# Fitting a nanobody to a Romboutsia helix-turn-helix

A surface that mixes oily side chains with positive charges asks two things of a binder: cover the nonpolar atoms, and leave the charges either paired or in water. The site on this helix-turn-helix protein from Romboutsia poses that problem, with leucines and a phenylalanine lying near lysines and arginines.

Target sequence: MGLRILKSKRALFGLTQVKVANMMGMNTKTYNLKENGRVDFSLEEVVKISKVLNLNIKEVNEIFLNLDIEN

Starting nanobody: EVQLVESGGGLVQAGDSLRLSCTASGRTSDIVSTAWFRQAPGKEREFVSVINFQERYIDYADSVRGRFSISADSAKNTVYLQMNSLKPEDTAVYYCAVPLRDREYVPGDLEGNLHWGQGTQVTVSS

In silico complex, binder last:
Amino acid sequence: MGLRILKSKRALFGLTQVKVANMMGMNTKTYNLKENGRVDFSLEEVVKISKVLNLNIKEVNEIFLNLDIEN
Amino acid sequence: EVQLVESGGGLVQAGDSLRLSCTASGRTSDIVSTAWFRQAPGKEREFVSVINFQERYIDYADSVRGRFSISADSAKNTVYLQMNSLKPEDTAVYYCAVPLRDREYVPGDLEGNLHWGQGTQVTVSS
């Protein structure tokens, strides 16, 4: 759903999927499948990619959780 | 080193259009993407749009999708942001930014991984 936002963040920094996969400790094919929504990110992987790409809690929610959060 | 200059800002009325330009000079051969951000008074700088040349990828923040369009003229080293149907909430200083290529990416450092222009003011009156 919100994986478009994840891709945009990676693209903004000029990072390839290879580079991000390396920082995540996963092979590139697996990262590609996850970024394209074919395979889910685990909770541990959500935490890790949030640090890698500087995702704040609102972005994490929009990308991965889609919770209804009152401001 | 790369230098970025934004232009095209101004004062317009709601519903009007503006086109911003981001012109790069210096070491421009390694620019793989260009992004637009904006910062309203008292708010954090927020993402607006990105064009990535290596992946041929364009995206927009949801708040501007359908109204803004990003494009590039490589012969002029210029990226444009066409802003249509402007609203008062679009009022901000608009910045362009490109990834730094002279150092390794630092996880968790948004502003430190990008080279920023000085900004151009856009003001939309009701």

Numbering is sequential along each chain rather than by an antibody scheme. All structures and binding changes here come from computation, and none has been checked by measurement. Each trial mutates the working design, the best so far, and is compared with it.

## Trial 1: Glu55 to Ala, Gly108 to Leu

The binder's Glu55, in CDR2, forms a salt bridge with target Arg10, while Gly108 in CDR3 makes a backbone hydrogen bond to target Lys51. With both mutated, predicted binding is greatly reduced. No reliable bound arrangement emerges, so the lost charge pair and the added bulk both remain suspects.

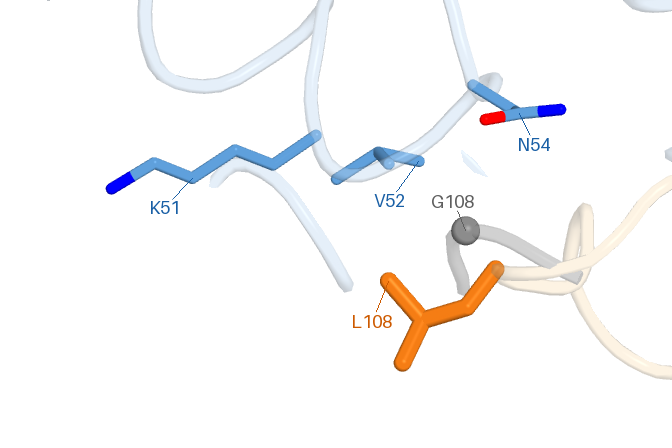
Gly108 to Leu, overlaid on the earlier pose near target Lys51, Val52 and Asn54, with the old side chain gray, the new one orange and the target blue. Each close-up shows one of several predicted models, with close polar atoms joined by dashes; the description keeps to bonds found in a majority of the models.

## Trial 2: Tyr105 to Asp, Gly108 to Tyr

Tyr105 in CDR3 lies against target Phe13, Leu15, Met23 and Val52 and hydrogen-bonds to the Val52 backbone; Gly108 bonds to target Lys51. The variant ranks worse. Asp105 finds no lasting contact, while Tyr108 reaches Met23 and Val52 without the Lys51 bond. The relocated ring seems only a partial replacement.

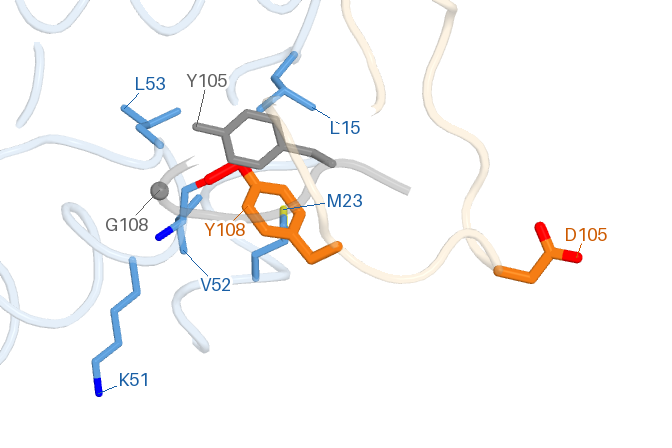
Tyr105 to Asp and Gly108 to Tyr near target Met23, Lys51 and Val52, with the old binder overlaid on the new pose.

## Trial 3: Ser33 to Thr, Glu104 to Pro

Ser33 in CDR1 hydrogen-bonds to the backbone of target Ala11 and Leu12, and Glu104 in CDR3 pairs with target Lys19. The result is a predicted loss. Thr33 trades the Leu12 bond for packing, and proline cannot keep the salt bridge. Either missing polar interaction could matter.

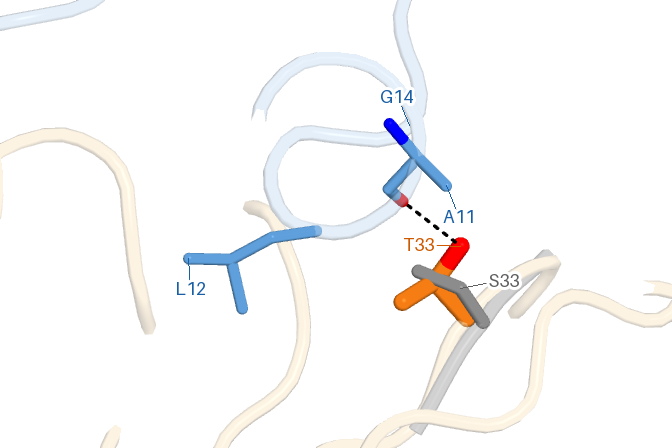
Ser33 to Thr beside target Ala11, Leu12 and Gly14.

## Trial 4: Pro99 to Ala, Asn113 to Leu

Both CDR3 residues touch target Phe13. This variant is expected to be a stronger binder and becomes the working design. Ala99 retains Phe13, and Leu113 spans Phe13 and Leu15, although Tyr105 lets go of both. Leucine plausibly suits this oily spot better than a polar amide, but the mutations share the credit.

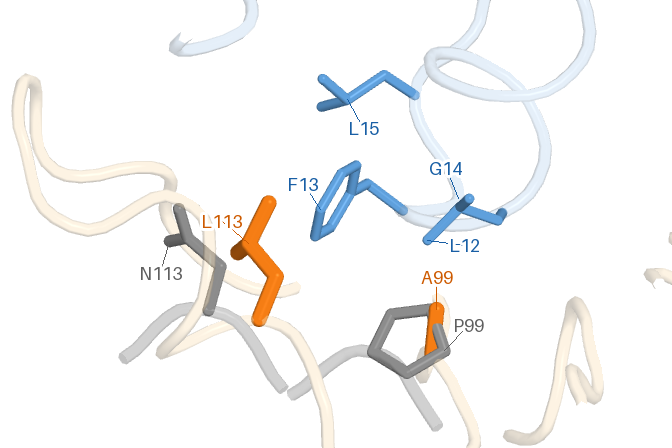
Pro99 to Ala and Asn113 to Leu around target Phe13 and Leu15.

## Trial 5: Pro107 to Leu, Asp109 to Asn

Neither CDR3 residue has a stable target contact in the working design. Predicted binding is improved, and both mutations carry forward. Leu107 reaches target Val52, and Tyr105 regains target Leu15. Extra nonpolar cover is a likely reason, though Asn109, still without a contact, may help by removing a charge.

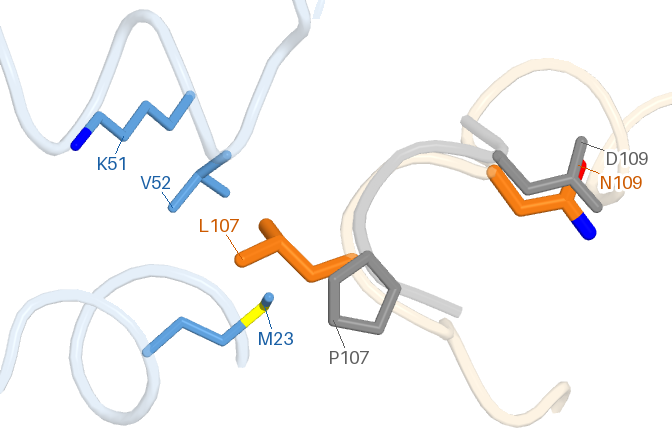
Pro107 to Leu and Asp109 to Asn near target Met23, Lys51 and Val52.

## Trial 6: Leu107 to Asp, Leu110 to Trp

In CDR3, Leu107 covers target Val52, and Leu110 meets target Phe13 and Leu53. The pair brings a large predicted loss. Trp110 extends to Leu15 and Met23 and bonds to the Val52 backbone, but Asp107 disengages and packing around target Leu12 thins. A charge beside an oily patch, or a ring displacing its neighbors, may outweigh the new contacts.

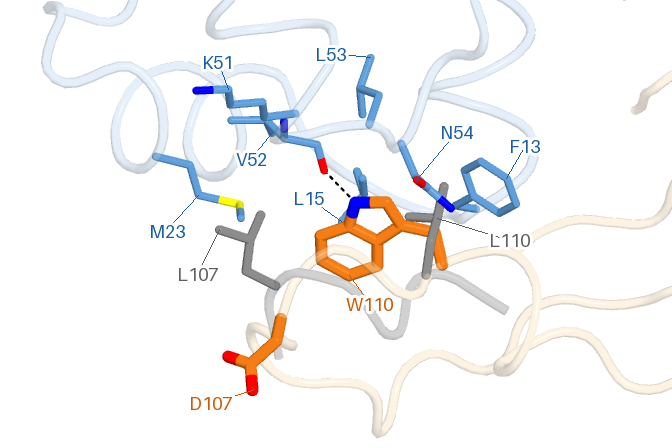
Leu110 to Trp and Leu107 to Asp among target Phe13, Leu15, Met23, Val52 and Leu53.

## Trial 7: Ser33 to Tyr, Tyr57 to Arg

Ser33 now packs against target Leu12 and bonds to its backbone. Tyr57 in CDR2 lies along target Lys7, Ser8 and Ala11, hydrogen-bonding to Ser8 and the Arg4 backbone. This combination ranks far worse, and its placement is uncertain. Tyrosine may overfill the serine's space, and arginine would bring positive charge to an already positive helix.

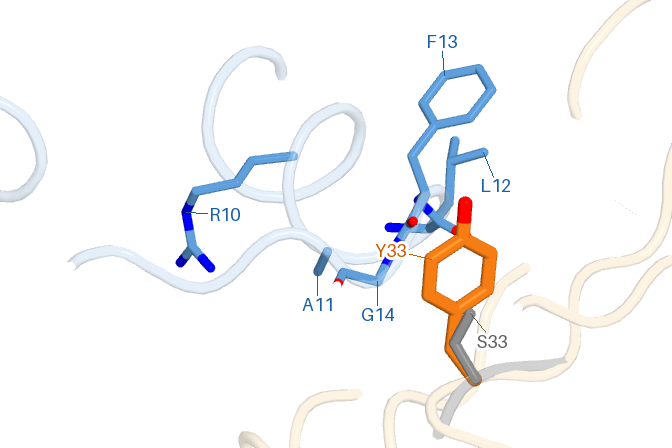
Ser33 to Tyr, overlaid on the earlier pose beside target Ala11, Leu12 and Phe13.

## Trial 8: Tyr57 to His, Tyr105 to Lys

Tyr57 lines the target's Arg4 to Ala11 stretch, and Tyr105 covers target Leu15, Met23 and Val52. A much weaker binder is expected. His57 keeps Lys7, Ala11 and the Ser8 bond but loses the Arg4 bond, while Lys105 holds nothing consistently. Like aspartate, lysine seems ill suited to that nonpolar patch.

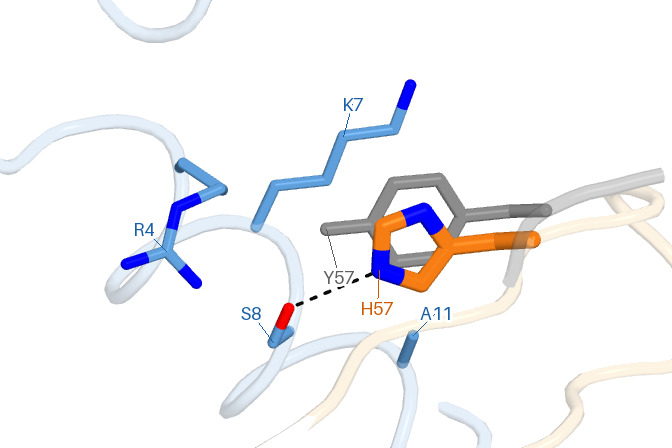
Tyr57 to His along target Arg4, Lys7, Ser8 and Ala11.

## Trial 9: Val50 to Tyr, Leu114 to Trp

Val50 in CDR2 and Leu114 in CDR3 both touch target Leu12, and Leu114 also meets Phe13. Predicted binding is sharply reduced. Tyr50 adds hydrogen bonds to target Ser8 and Trp114 keeps both partners, yet the binder's Ser33 and Phe37 lose Leu12. The rings may prop open the pocket around it.

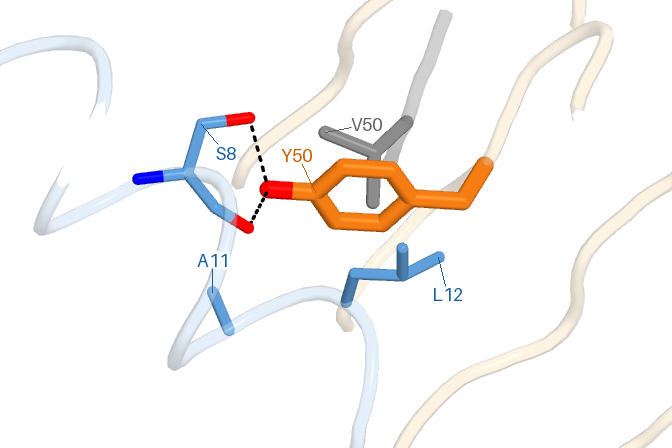
Val50 to Tyr beside target Ser8, Ala11 and Leu12.

## Trial 10: Val50 to Met, Tyr57 to Trp

Val50 touches only target Leu12, while Tyr57 runs from target Arg4 to Ala11. The outcome is a predicted gain, and both mutations join the working design. Met50 covers Ala11 and Leu12, and the binder's Ala35 now meets Leu12 too. Trp57 rests on Arg4 and Lys7, keeping the Ser8 bond. Flexible methionine may fill the pocket without crowding it, while the broad ring suits long basic side chains; their separate effects are unknown.

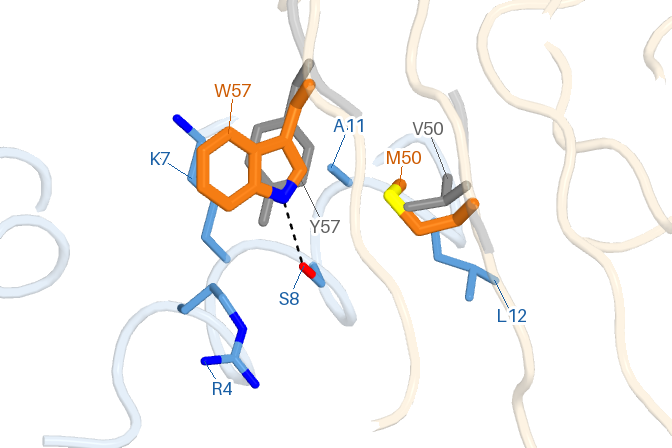
Tyr57 to Trp and Val50 to Met along target Arg4, Lys7, Ser8, Ala11 and Leu12.

## Trial 11: Tyr105 to Glu, Leu113 to Tyr

Tyr105 sits on target Leu15, Met23 and Val52, and Leu113 bridges target Phe13 and Leu15. The variant ranks far worse, with no dependable model of the complex. Another charge at 105 fits the earlier pattern, but the larger residue at 113 could also interfere.

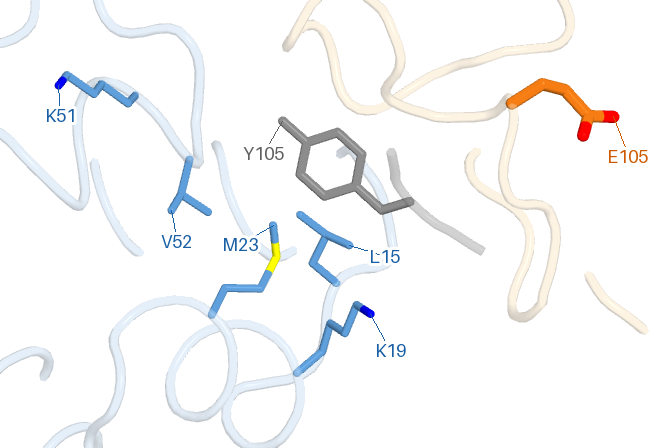
Tyr105 to Glu, overlaid on the earlier pose near target Leu15, Lys19, Met23 and Val52.

## Trial 12: Asp59 to Glu, Leu114 to Gly

Asp59 in CDR2 pairs with target Arg4 and hydrogen-bonds to Ser8; Leu114 covers target Leu12 and Phe13. A large predicted loss follows. Glu59 preserves its interactions, but Gly114 loses contact, the binder shifts, and its Ser33, Ala35 and Phe47 leave Leu12. Removing a wall of the pocket is the likelier cause.

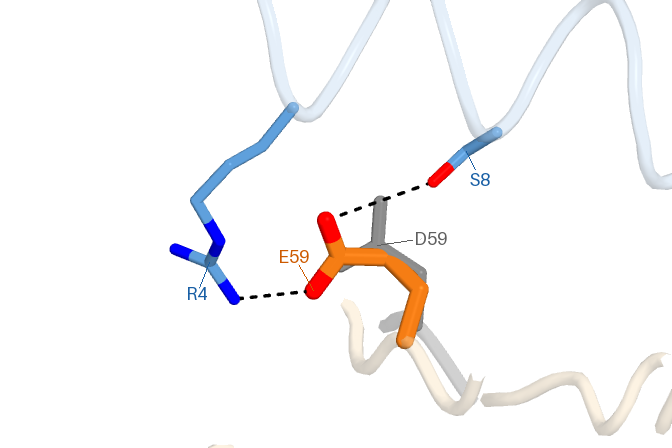
Asp59 to Glu beside target Arg4 and Ser8.

## Trial 13: Ala35 to Leu, Leu110 to Ile

Ala35 in CDR1 borders target Leu12, and Leu110 contacts target Phe13 and Leu53. This is expected to be a far weaker binder. Its docking is too uncertain for contacts to explain why, though both mutations preserve nonpolar character, which points to size or branching.

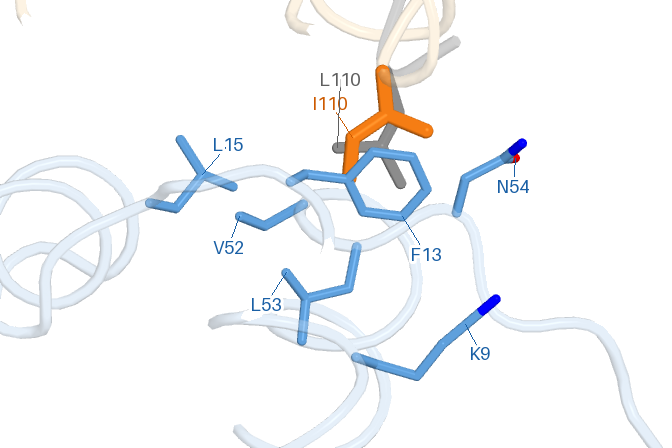
Leu110 to Ile near target Phe13, Leu53 and Asn54.

## Trial 14: Asp59 to Gly, Leu114 to Val

Asp59 engages target Arg4 and Ser8, while Leu114 lies across target Leu12 and Phe13. Predicted binding is heavily reduced, and no trustworthy pose results. Glycine cannot supply the salt bridge, and valine may be too short to close the pocket.

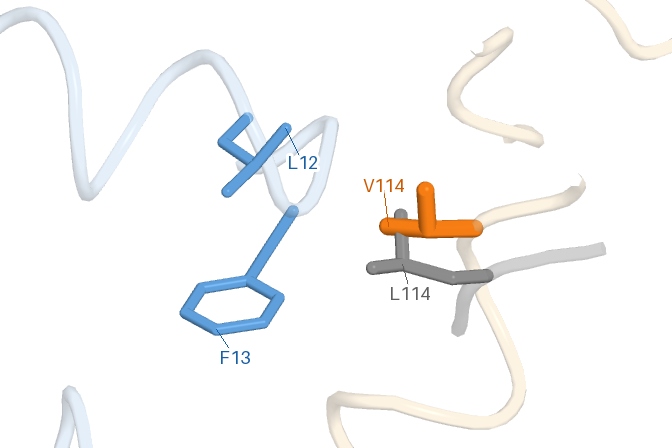
Leu114 to Val beside target Leu12 and Phe13.

## Trial 15: Trp57 to Gln, Leu110 to Trp

Trp57 rests on target Arg4 and Lys7 and bonds to Ser8; Leu110 meets target Phe13 and Leu53. Together the mutations rank much worse. Gln57 keeps only the hydrogen bond, Trp110 swaps Leu53 for Asn54, and the binder's Ala35 and Leu114 lose Leu12. Both Trp110 variants loosen that pocket, hinting at excess bulk, though the missing ring at 57 may also count.

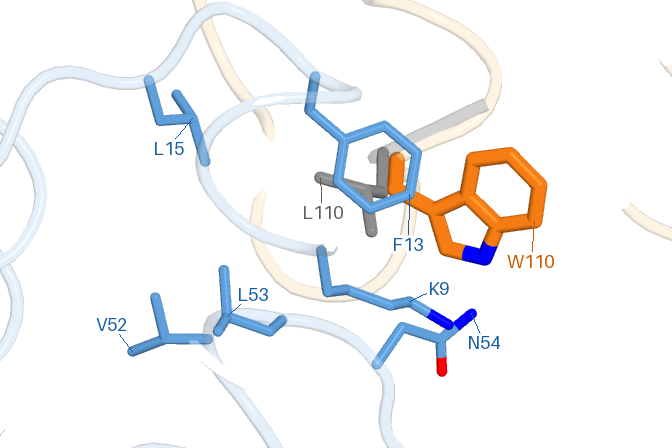
Leu110 to Trp near target Phe13, Leu53 and Asn54.

## Trial 16: Asn52 to Gln, Tyr105 to Ile

The binder's Asn52, in CDR2, touches target Ala11 and bonds to its backbone, while Tyr105 bonds to the target's Val52 backbone and covers Leu15, Met23 and Val52. The predicted loss is large. Gln52 merely packs against Ala11, and Ile105 touches only Leu15 and Lys19. Both hydrogen bonds vanish, suggesting that similar chemistry is insufficient without the right reach.

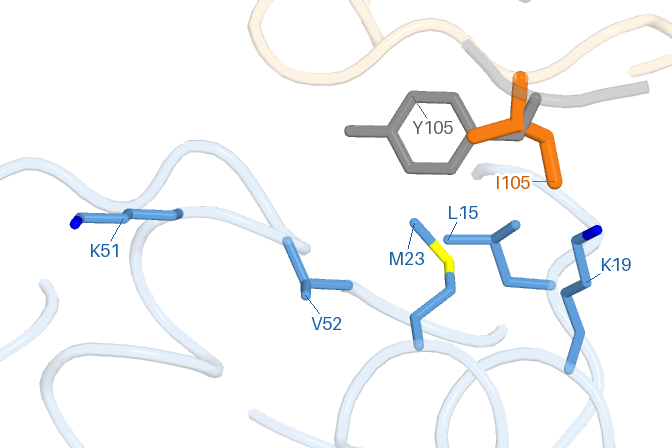
Tyr105 to Ile among target Leu15, Lys19, Met23 and Val52.

## The resulting design

The best design comes from trial 10 and carries Met50, Trp57, Ala99, Leu107, Asn109 and Leu113. It ranks far better than the start, with a confidently modelled interface.

Final sequence: EVQLVESGGGLVQAGDSLRLSCTASGRTSDIVSTAWFRQAPGKEREFVSMINFQERWIDYADSVRGRFSISADSAKNTVYLQMNSLKPEDTAVYYCAVALRDREYVLGNLEGLLHWGQGTQVTVSS

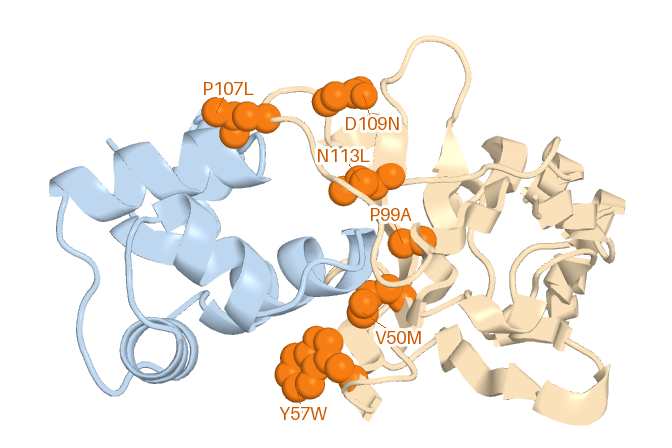
The final complex, with the target pale blue, the binder pale orange and side chains that differ from the start as orange spheres.

## What this target wants

The predictions favor a snug pocket around target Leu12, built from small Ser33 and Ala35, framework Phe37 and Phe47, flexible Met50 and Leu114. On the neighboring nonpolar surface, from target Phe13 and Leu15 to Met23, Val52 and Leu53, they favor Ala99, leucines at 107, 110 and 113, and Tyr105, which offers both a ring and a hydrogen bond to the target backbone.

At the basic edge, the favored design lays a large aromatic at 57 over target Arg4 and Lys7. Its Asp59 and Asp62 pair with Arg4, Glu55 pairs with Arg10, and Asn52 bonds to the Ala11 backbone.

Because mutations came in pairs, individual preferences remain inferences. Still, the predictions argue against charges at 105 or 107, bulky additions around Leu12, tryptophan at 110 and shrinking Leu114. Extra contacts at one position are a poor trade when the surrounding packing comes apart.